# Fitting a nanobody to a Spo0E family protein

The nanobody covers a mostly helical surface on its target, an aspartyl-phosphate phosphatase Spo0E family protein from Eubacteriales. One patch is rich in polar amides, while another mixes hydrophobic and charged side chains.

Target: MNYGRCIIFGDKECKKTLPMSLAELESAVFEITKKQNYISNCGLSVEVTALAIKELQEQKKELLDLMHKKVDEL

Starting nanobody: QVQLVESGGGSVQAGGSLRLSCAASGSIFFFLLLAWFRQAPGKGREGVAVISPSPSYADAVKGRFTISQDNAKNTLYLQMNSLKPEDTAMYYCAAGSRIVRRSLLFRPEVYQYWGQGTQVTVSS

Folding the sequences together gives this model.
């Protein structure tokens, strides 16, 4: 399933949170993290880098909140 | 290998402000938990503020301290306002690589990476 891909790419057709396992959420967070690290090292302008990282950070925060909810239920 | 280095400590009179910084040698994006802890002489290490991913604070510092991160600069901050003599302590930056129950976020044992600390002294 591409639940993590749906969240990572911000697909508007993913209007509702689909059930994701803790492992799927961790994988999605790691993929976003790799993108943030890549962008940070690309040599882009400070403004472009900060904007792109911020957008990814917002997606990452949503996933991290879901991960906390799952861990709290255990 | 990740290293965390704190700076910005010093001496200040009560009511003053300080901003602590924590520079990471590796990418802080890979940490799921970022936190500040403090340890006063003769006491245990206590949690002060945590980001995961929203800020949370110990009751003793709510409204006075603000944790934030600057991802472009790979740096974690603690803005400390309205300082009191009770805030005197060695302040430590900490990072964790795994999500834990929210009730455990202020427990030092859930953090894998630590700085050497920076001293904050608040005189009356």
């Amino acid at each position: 399933m591409n639940y993590g891909r749906c969240i990572i790419f911000g697909d508007k057709e993913c209007k509702k949170t689909l059930p994701m396992s803790l492992a799927e959420l961790e994988s999605a967070v790691f993929e976003i993290t790799k993108k943030q690290n890549y962008i940070s090292n690309c040599g882009l302008s400070v403004e472009v880098t900060a904007l792109a990282i911020k957008e990814l950070q917002e997606q990452k925060k949503e996933l991290l909140d879901l991960m906390h909810k799952k861990v709290d239920e255990l | 290998q990740v290293q965390l280095v704190e700076s910005g400590g010093g001496s200040v009179q009560a009511g003053g402000s300080l901003r602590l910084s924590c520079a990471a040698s590796g990418s802080i994006f890979f940490f799921l938990l970022l936190a500040w802890f403090r340890q006063a002489p003769g006491k245990g290490r206590e949690g002060v503020a945590v980001i995961s991913p929203s800020p949370s604070y110990a009751d003793a510092v709510k409204g006075r301290f603000t944790i934030s991160q600057d991802n472009a600069k790979n740096t974690l901050y603690l803005q400390m306002n309205s300082l009191k003599p009770e805030d005197t302590a060695m302040y430590y930056c900490a990072a964790g690589s795994r999500i834990v129950r929210r009730s455990l976020l202020f427990r030092p044992e859930v953090y894998q990476y630590w700085g050497q600390g920076t001293q904050v002294t608040v005189s009356s």

Numbering is sequential along each chain. Initially, the binder's CDR1 loop lies around target Gln36 and Asn37, while CDR2 and CDR3 meet at target His68. Every substitution is in the binder. All structures and binding outcomes here come from computation, not measurement.

## Trial 1

What happens with leucine in place of Phe31, proline in place of Leu32 and asparagine in place of Ser97?

The result is a predicted loss. The original residues make little or no target contact, yet the variant cannot be placed reliably. Proline may distort the CDR1 backbone.

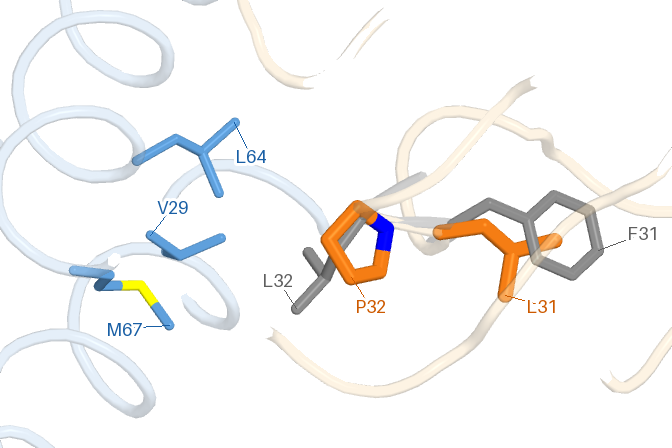
Substitutions at 31 and 32, old side chains gray and new orange, with target Val29, Leu64 and Met67 in blue. Dashes in these pictures mark polar contacts in a single prediction; the discussion ignores those that don't recur across predictions.

## Trial 2

How about lysine in place of Phe29, glutamine in place of Phe30 and methionine in place of Ile99?

A loss is predicted, with no dependable pose. Binder Phe29 and Phe30 ordinarily rest against the helix bearing target Asn37, and Ile99 against target Leu64, Met67, His68 and Val71. Flexible replacements may pack less well.

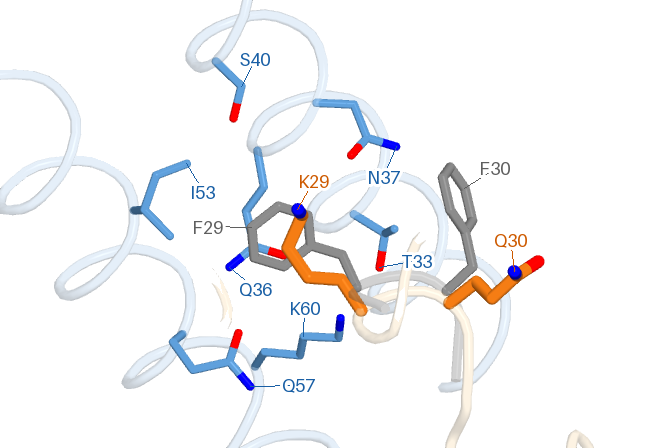
Lys29 and Gln30 substitutions, with target Gln36, Asn37 and Ile53.

## Trial 3

What follows from leucine in place of Phe29, asparagine in place of Phe30 and phenylalanine in place of Ile99?

They bring a predicted gain and are carried forward. Leu29 retains packing against target Gln36 and Ile53, Asn30 trades packing for a hydrogen bond to target Asn37, and Phe99 lies against target Met67, His68 and Val71. An amide on the polar patch and a ring on the greasier one may outweigh hydrogen bonds lost to target His68 and Asp72.

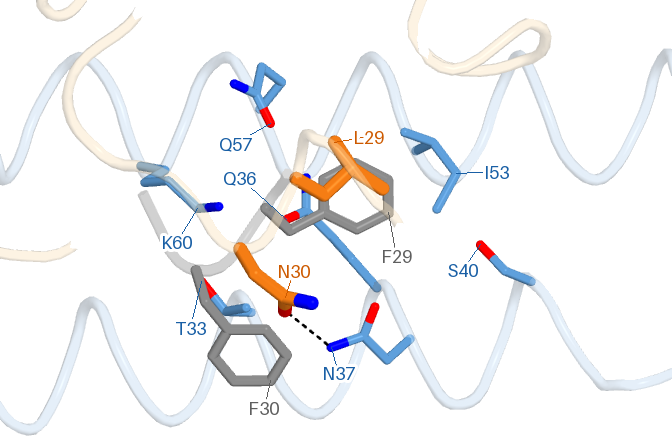
Leu29 and Asn30 substitutions, with target Gln36, Asn37 and Ile53.

## Trial 4

What about methionine in place of Pro53, glutamine in place of Arg101 and isoleucine in place of Arg102?

The predicted loss is large, and the pose uncertain. Isoleucine cannot reproduce Arg102's salt bridge to target Asp72. The packing of Pro53 against target Lys61 and Leu64, and of Arg101 against target Val71, may also suffer.

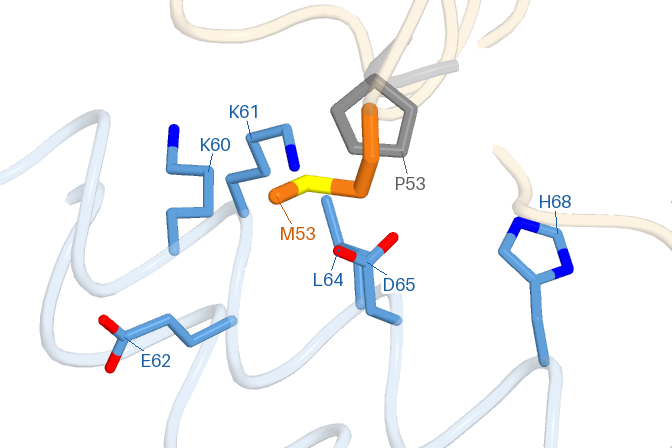
Methionine in place of Pro53, with target Lys61 and Leu64.

## Trial 5

How does CDR3 respond to tryptophan in place of Val100, histidine in place of Arg101 and tyrosine in place of Arg102?

A large loss is predicted, and no convincing complex emerges. Val100 only grazes target His68, but the arginines pack against the target and supply positive charge beside its Asp72. Rings may crowd this site while giving up the salt bridge.

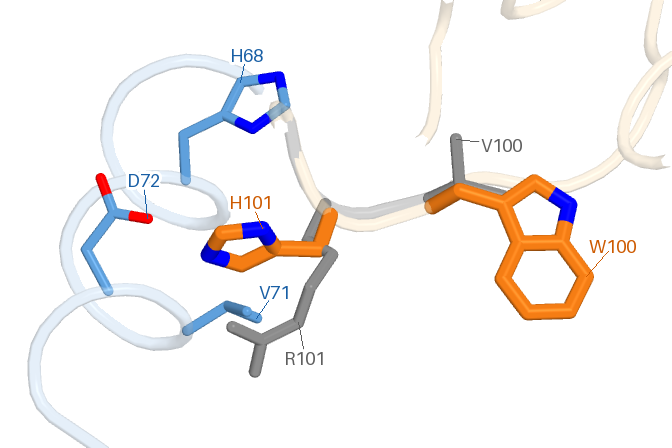
Trp100 and His101 substitutions, with target His68, Val71 and Asp72.

## Trial 6

What comes of tryptophan in place of Ser52 and threonine in place of Ser54?

This CDR2 pair gives a large predicted loss, without a settled pose. Ser52's backbone hydrogen-bonds to target His68, and Ser54 brushes target Lys61. Extra bulk may prevent that close approach.

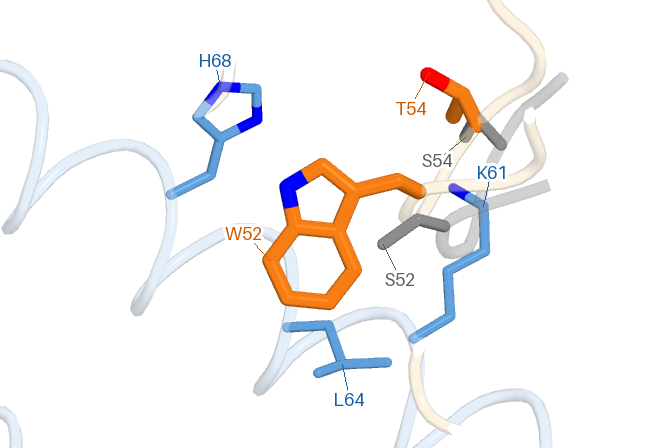
Trp52 and Thr54 substitutions, with target Lys61, Leu64 and His68.

## Trial 7

And leucine in place of Ser52, with threonine in place of Val100?

The prediction is a loss. Both original residues sit by target His68, where leucine may be too bulky, though the new contacts are too uncertain to tell.

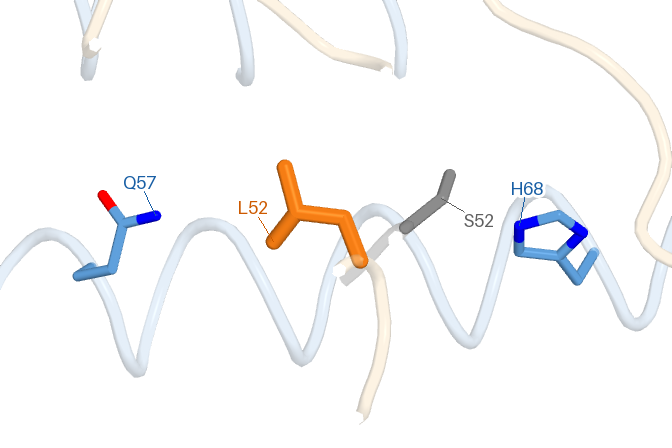
Leucine in place of Ser52, with target Gln57 and His68.

## Trial 8

What do serine in place of Leu32 and leucine in place of Arg102 do?

Together they cause a large predicted loss and leave the pose unresolved. Leu32's packing against target Leu64 and Arg102's charge pairing with target Asp72 are plausible casualties.

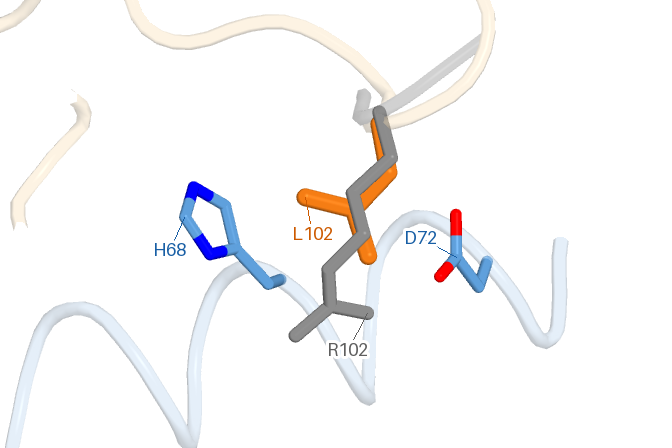
Leucine in place of Arg102, with target His68 and Asp72.

## Trial 9

What happens with glycine in place of Ser27, asparagine in place of Arg101 and serine in place of Arg102?

Another large loss is predicted, with no trustworthy placement. Ser27 only skims target Asn37, whereas the arginines engage target His68, Val71 and Asp72. Short, neutral replacements probably lack the necessary reach and charge.

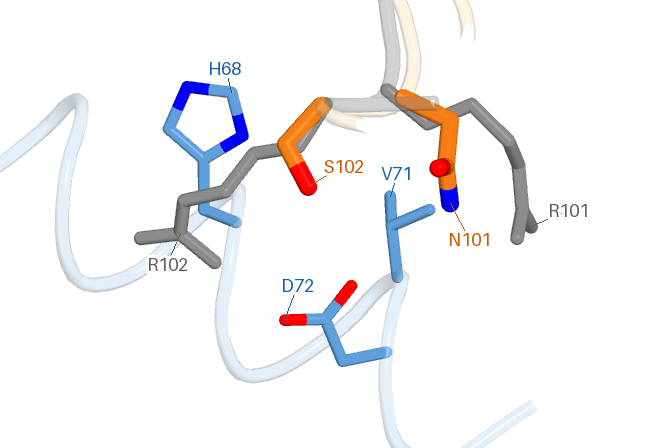
Asn101 and Ser102 substitutions, with target His68, Val71 and Asp72.

## Trial 10

How do glutamine in place of Leu29 and alanine in place of Pro53 fare?

A predicted gain makes this the best design so far. Gln29 gives up packing against target Ile53 but hydrogen-bonds to target Asn37, Ser40 and the Gln36 backbone. Ala53 keeps proline's contact with target Leu64 and exchanges target Lys61 for Asp65.

Elsewhere, binder Ser52 and framework Asn71 gain hydrogen bonds to target His68 and Gln57 respectively, while Phe99 leaves target Val71. Neither substitution can be credited alone.

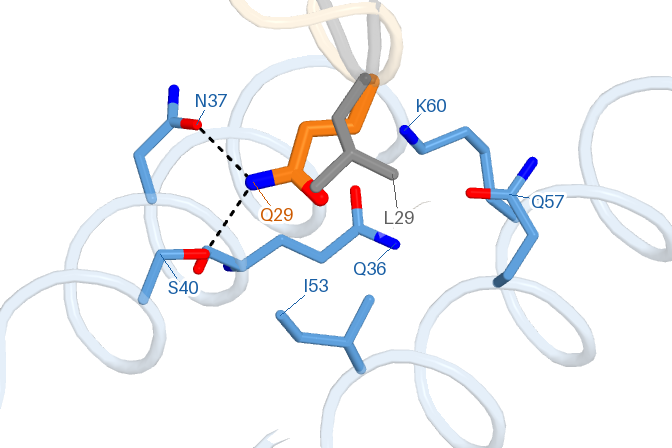
Glutamine in place of Leu29, with target Gln36, Asn37 and Ser40.

## Trial 11

What about leucine in place of Gln29 and asparagine in place of Leu32?

The predicted loss is large, with no reliable pose. Leucine cannot make Gln29's side-chain hydrogen bonds. Leu32 hardly reaches target Val29, so any role it has may lie in shaping CDR1.

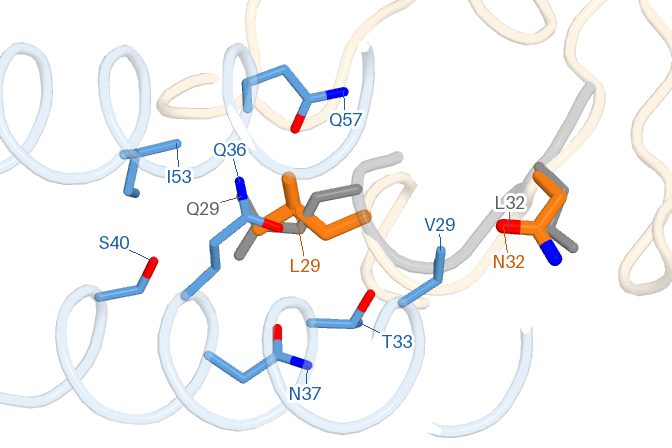
Leu29 and Asn32 substitutions, with target Val29, Gln36 and Asn37.

## Trial 12

What if leucine in place of Gln29 comes with valine in place of Phe99?

Predicted binding is essentially unchanged. Leu29 exchanges side-chain hydrogen bonds for packing against target Ile53, and Val99 keeps target Met67 and His68 but loses Leu64. New hydrogen bonds from binder Ser27 and Val100 may compensate. Neither substitution is kept.

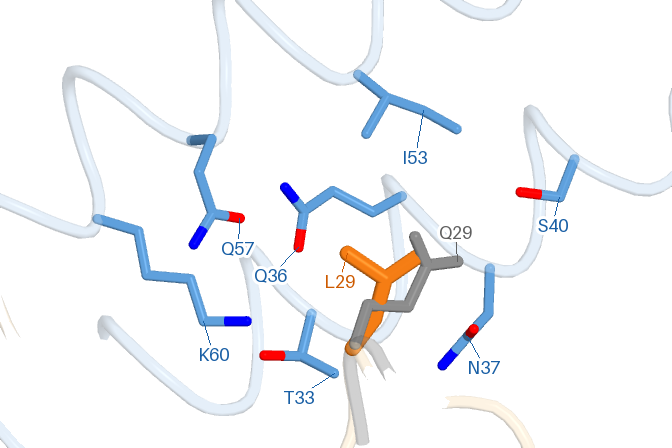
Leucine in place of Gln29, with target Gln36, Ile53 and Lys60.

## Trial 13

What follows from leucine in place of both Ile28 and Gln29, plus isoleucine in place of Leu33?

The prediction stays about level, and none is retained. Binder positions 28 and 33 have no lasting target contact before or after. Leu29 again meets target Ile53, suggesting that packing can stand in for glutamine's hydrogen bonds, and that Asn32 is the likelier problem in trial 11.

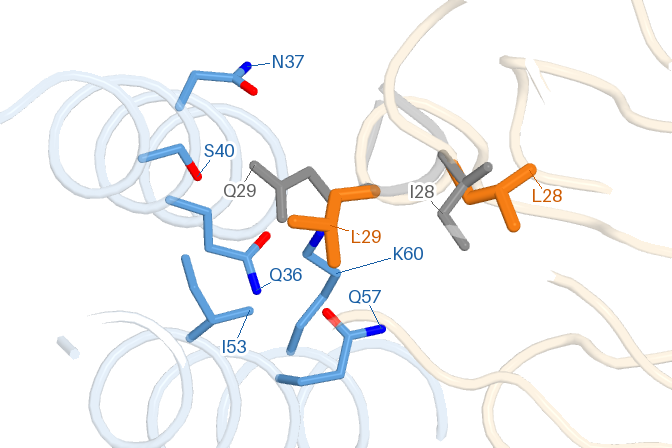
Leu28 and Leu29 substitutions, with target Gln36 and Ile53.

## Trial 14

How about leucine in place of Ser27 and aspartate in place of Ser52?

This pair gives a predicted loss. Leu27, like serine, only brushes the target, while Asp52 keeps a hydrogen bond to target His68 and adds packing there. The contacts do not explain the loss.

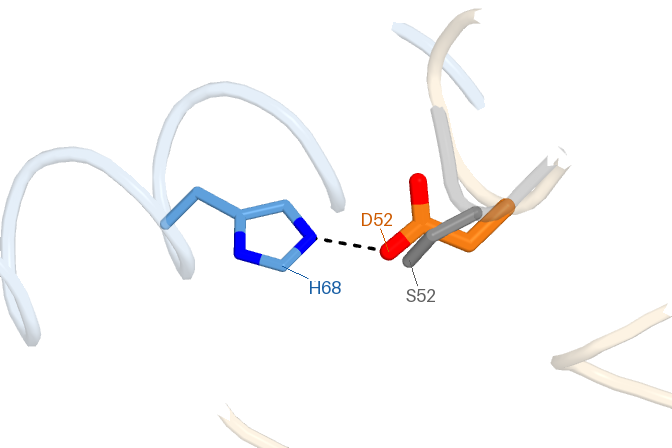
Aspartate in place of Ser52, with target His68.

## Trial 15

What comes of aspartate in place of Gln29, phenylalanine in place of Leu32 and alanine in place of Ser54?

A large predicted loss follows, with the pose in doubt. Aspartate is shorter than glutamine and cannot donate its hydrogen bond to the target's Gln36 backbone. Binder Leu32 and Ser54 make only glancing contacts, although a ring at 32 might disturb the loop.

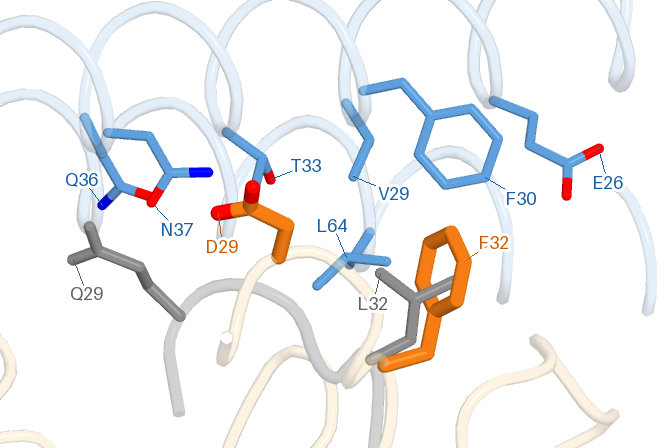
Asp29 and Phe32 substitutions, with target Val29, Gln36 and Asn37.

## Trial 16

What happens with arginine in place of Ser27, leucine in place of Gln29 and aspartate in place of Ser54?

The combination yields a predicted gain and is kept. Where serine scarcely reaches, the longer Arg27 hydrogen-bonds to target Asn37 and Asn41. Asp54 turns a glancing contact into a salt bridge with target Lys61, despite the like charge of target Asp65 nearby. Leu29 gives up glutamine's side-chain hydrogen bonds but still rests against target Gln36. The new polar contacts may together explain the gain.

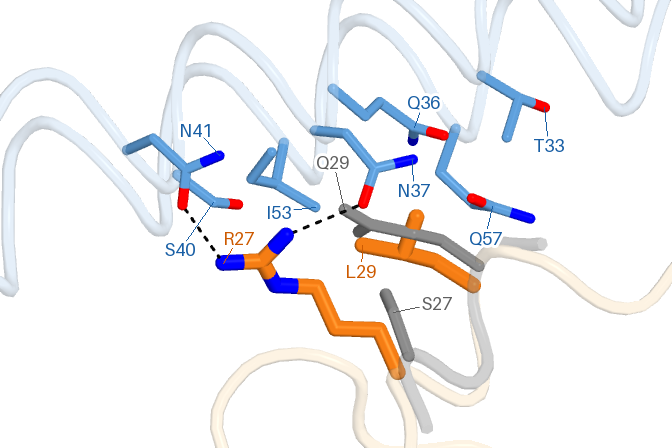
Arg27 and Leu29 substitutions, with target Gln36, Asn37 and Asn41.

## Trial 17

What about threonine in place of Arg27, histidine in place of Asn30 and tryptophan in place of Ser52?

A large loss is predicted, and the binder cannot be placed with confidence. The replaced residues supply hydrogen bonds to target Asn37, Asn41 and His68. Threonine probably lacks the reach, and tryptophan may again crowd CDR2.

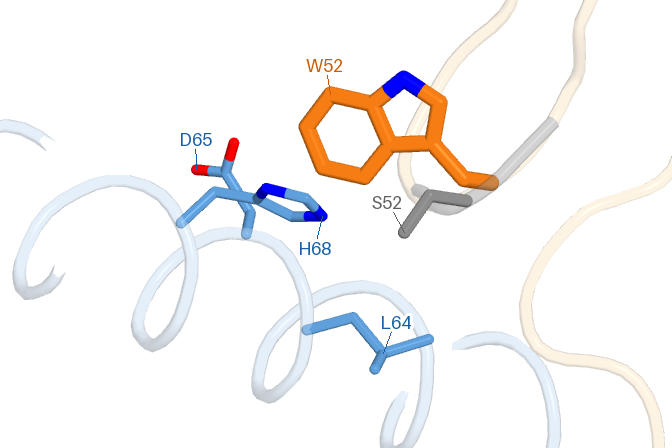
Tryptophan in place of Ser52, with target Leu64, Asp65 and His68.

## The resulting design

The best design overall comes from trial 16 and differs from the start by Arg27, Leu29, Asn30, Ala53, Asp54 and Phe99. Its predicted gain over the start is large, and confidence in its modelled interface is moderate.

Final nanobody: QVQLVESGGGSVQAGGSLRLSCAASGRILNFLLLAWFRQAPGKGREGVAVISADPSYADAVKGRFTISQDNAKNTLYLQMNSLKPEDTAMYYCAAGSRFVRRSLLFRPEVYQYWGQGTQVTVSS

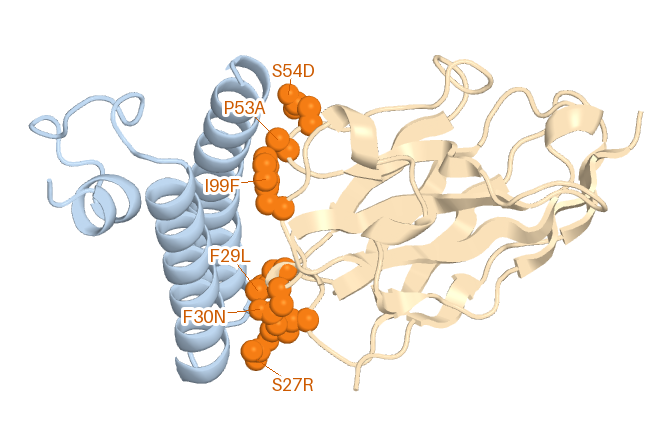
The final complex, target pale blue and binder pale orange, with side chains that differ from the start as orange spheres.

## What this target wants

In CDR1, the predictions favor hydrogen-bonding side chains, Arg27 and Asn30, facing target Asn37 and its polar neighbors. Binder position 29 accepts leucine or glutamine, with its backbone bonded to target Lys60.

In CDR2, they favor compact residues: Ser52 at target His68, Ala53 against target Leu64, and acidic Asp54 beside target Lys61. In CDR3, they favor a hydrophobic residue at 99 against target Met67 and His68, Arg101 along target Val71, and Arg102 paired with target Asp72.

The predictions argue against replacing binder Leu32, Ser52 or Arg102. Every variant that does so shows a predicted loss, although each also carries other substitutions.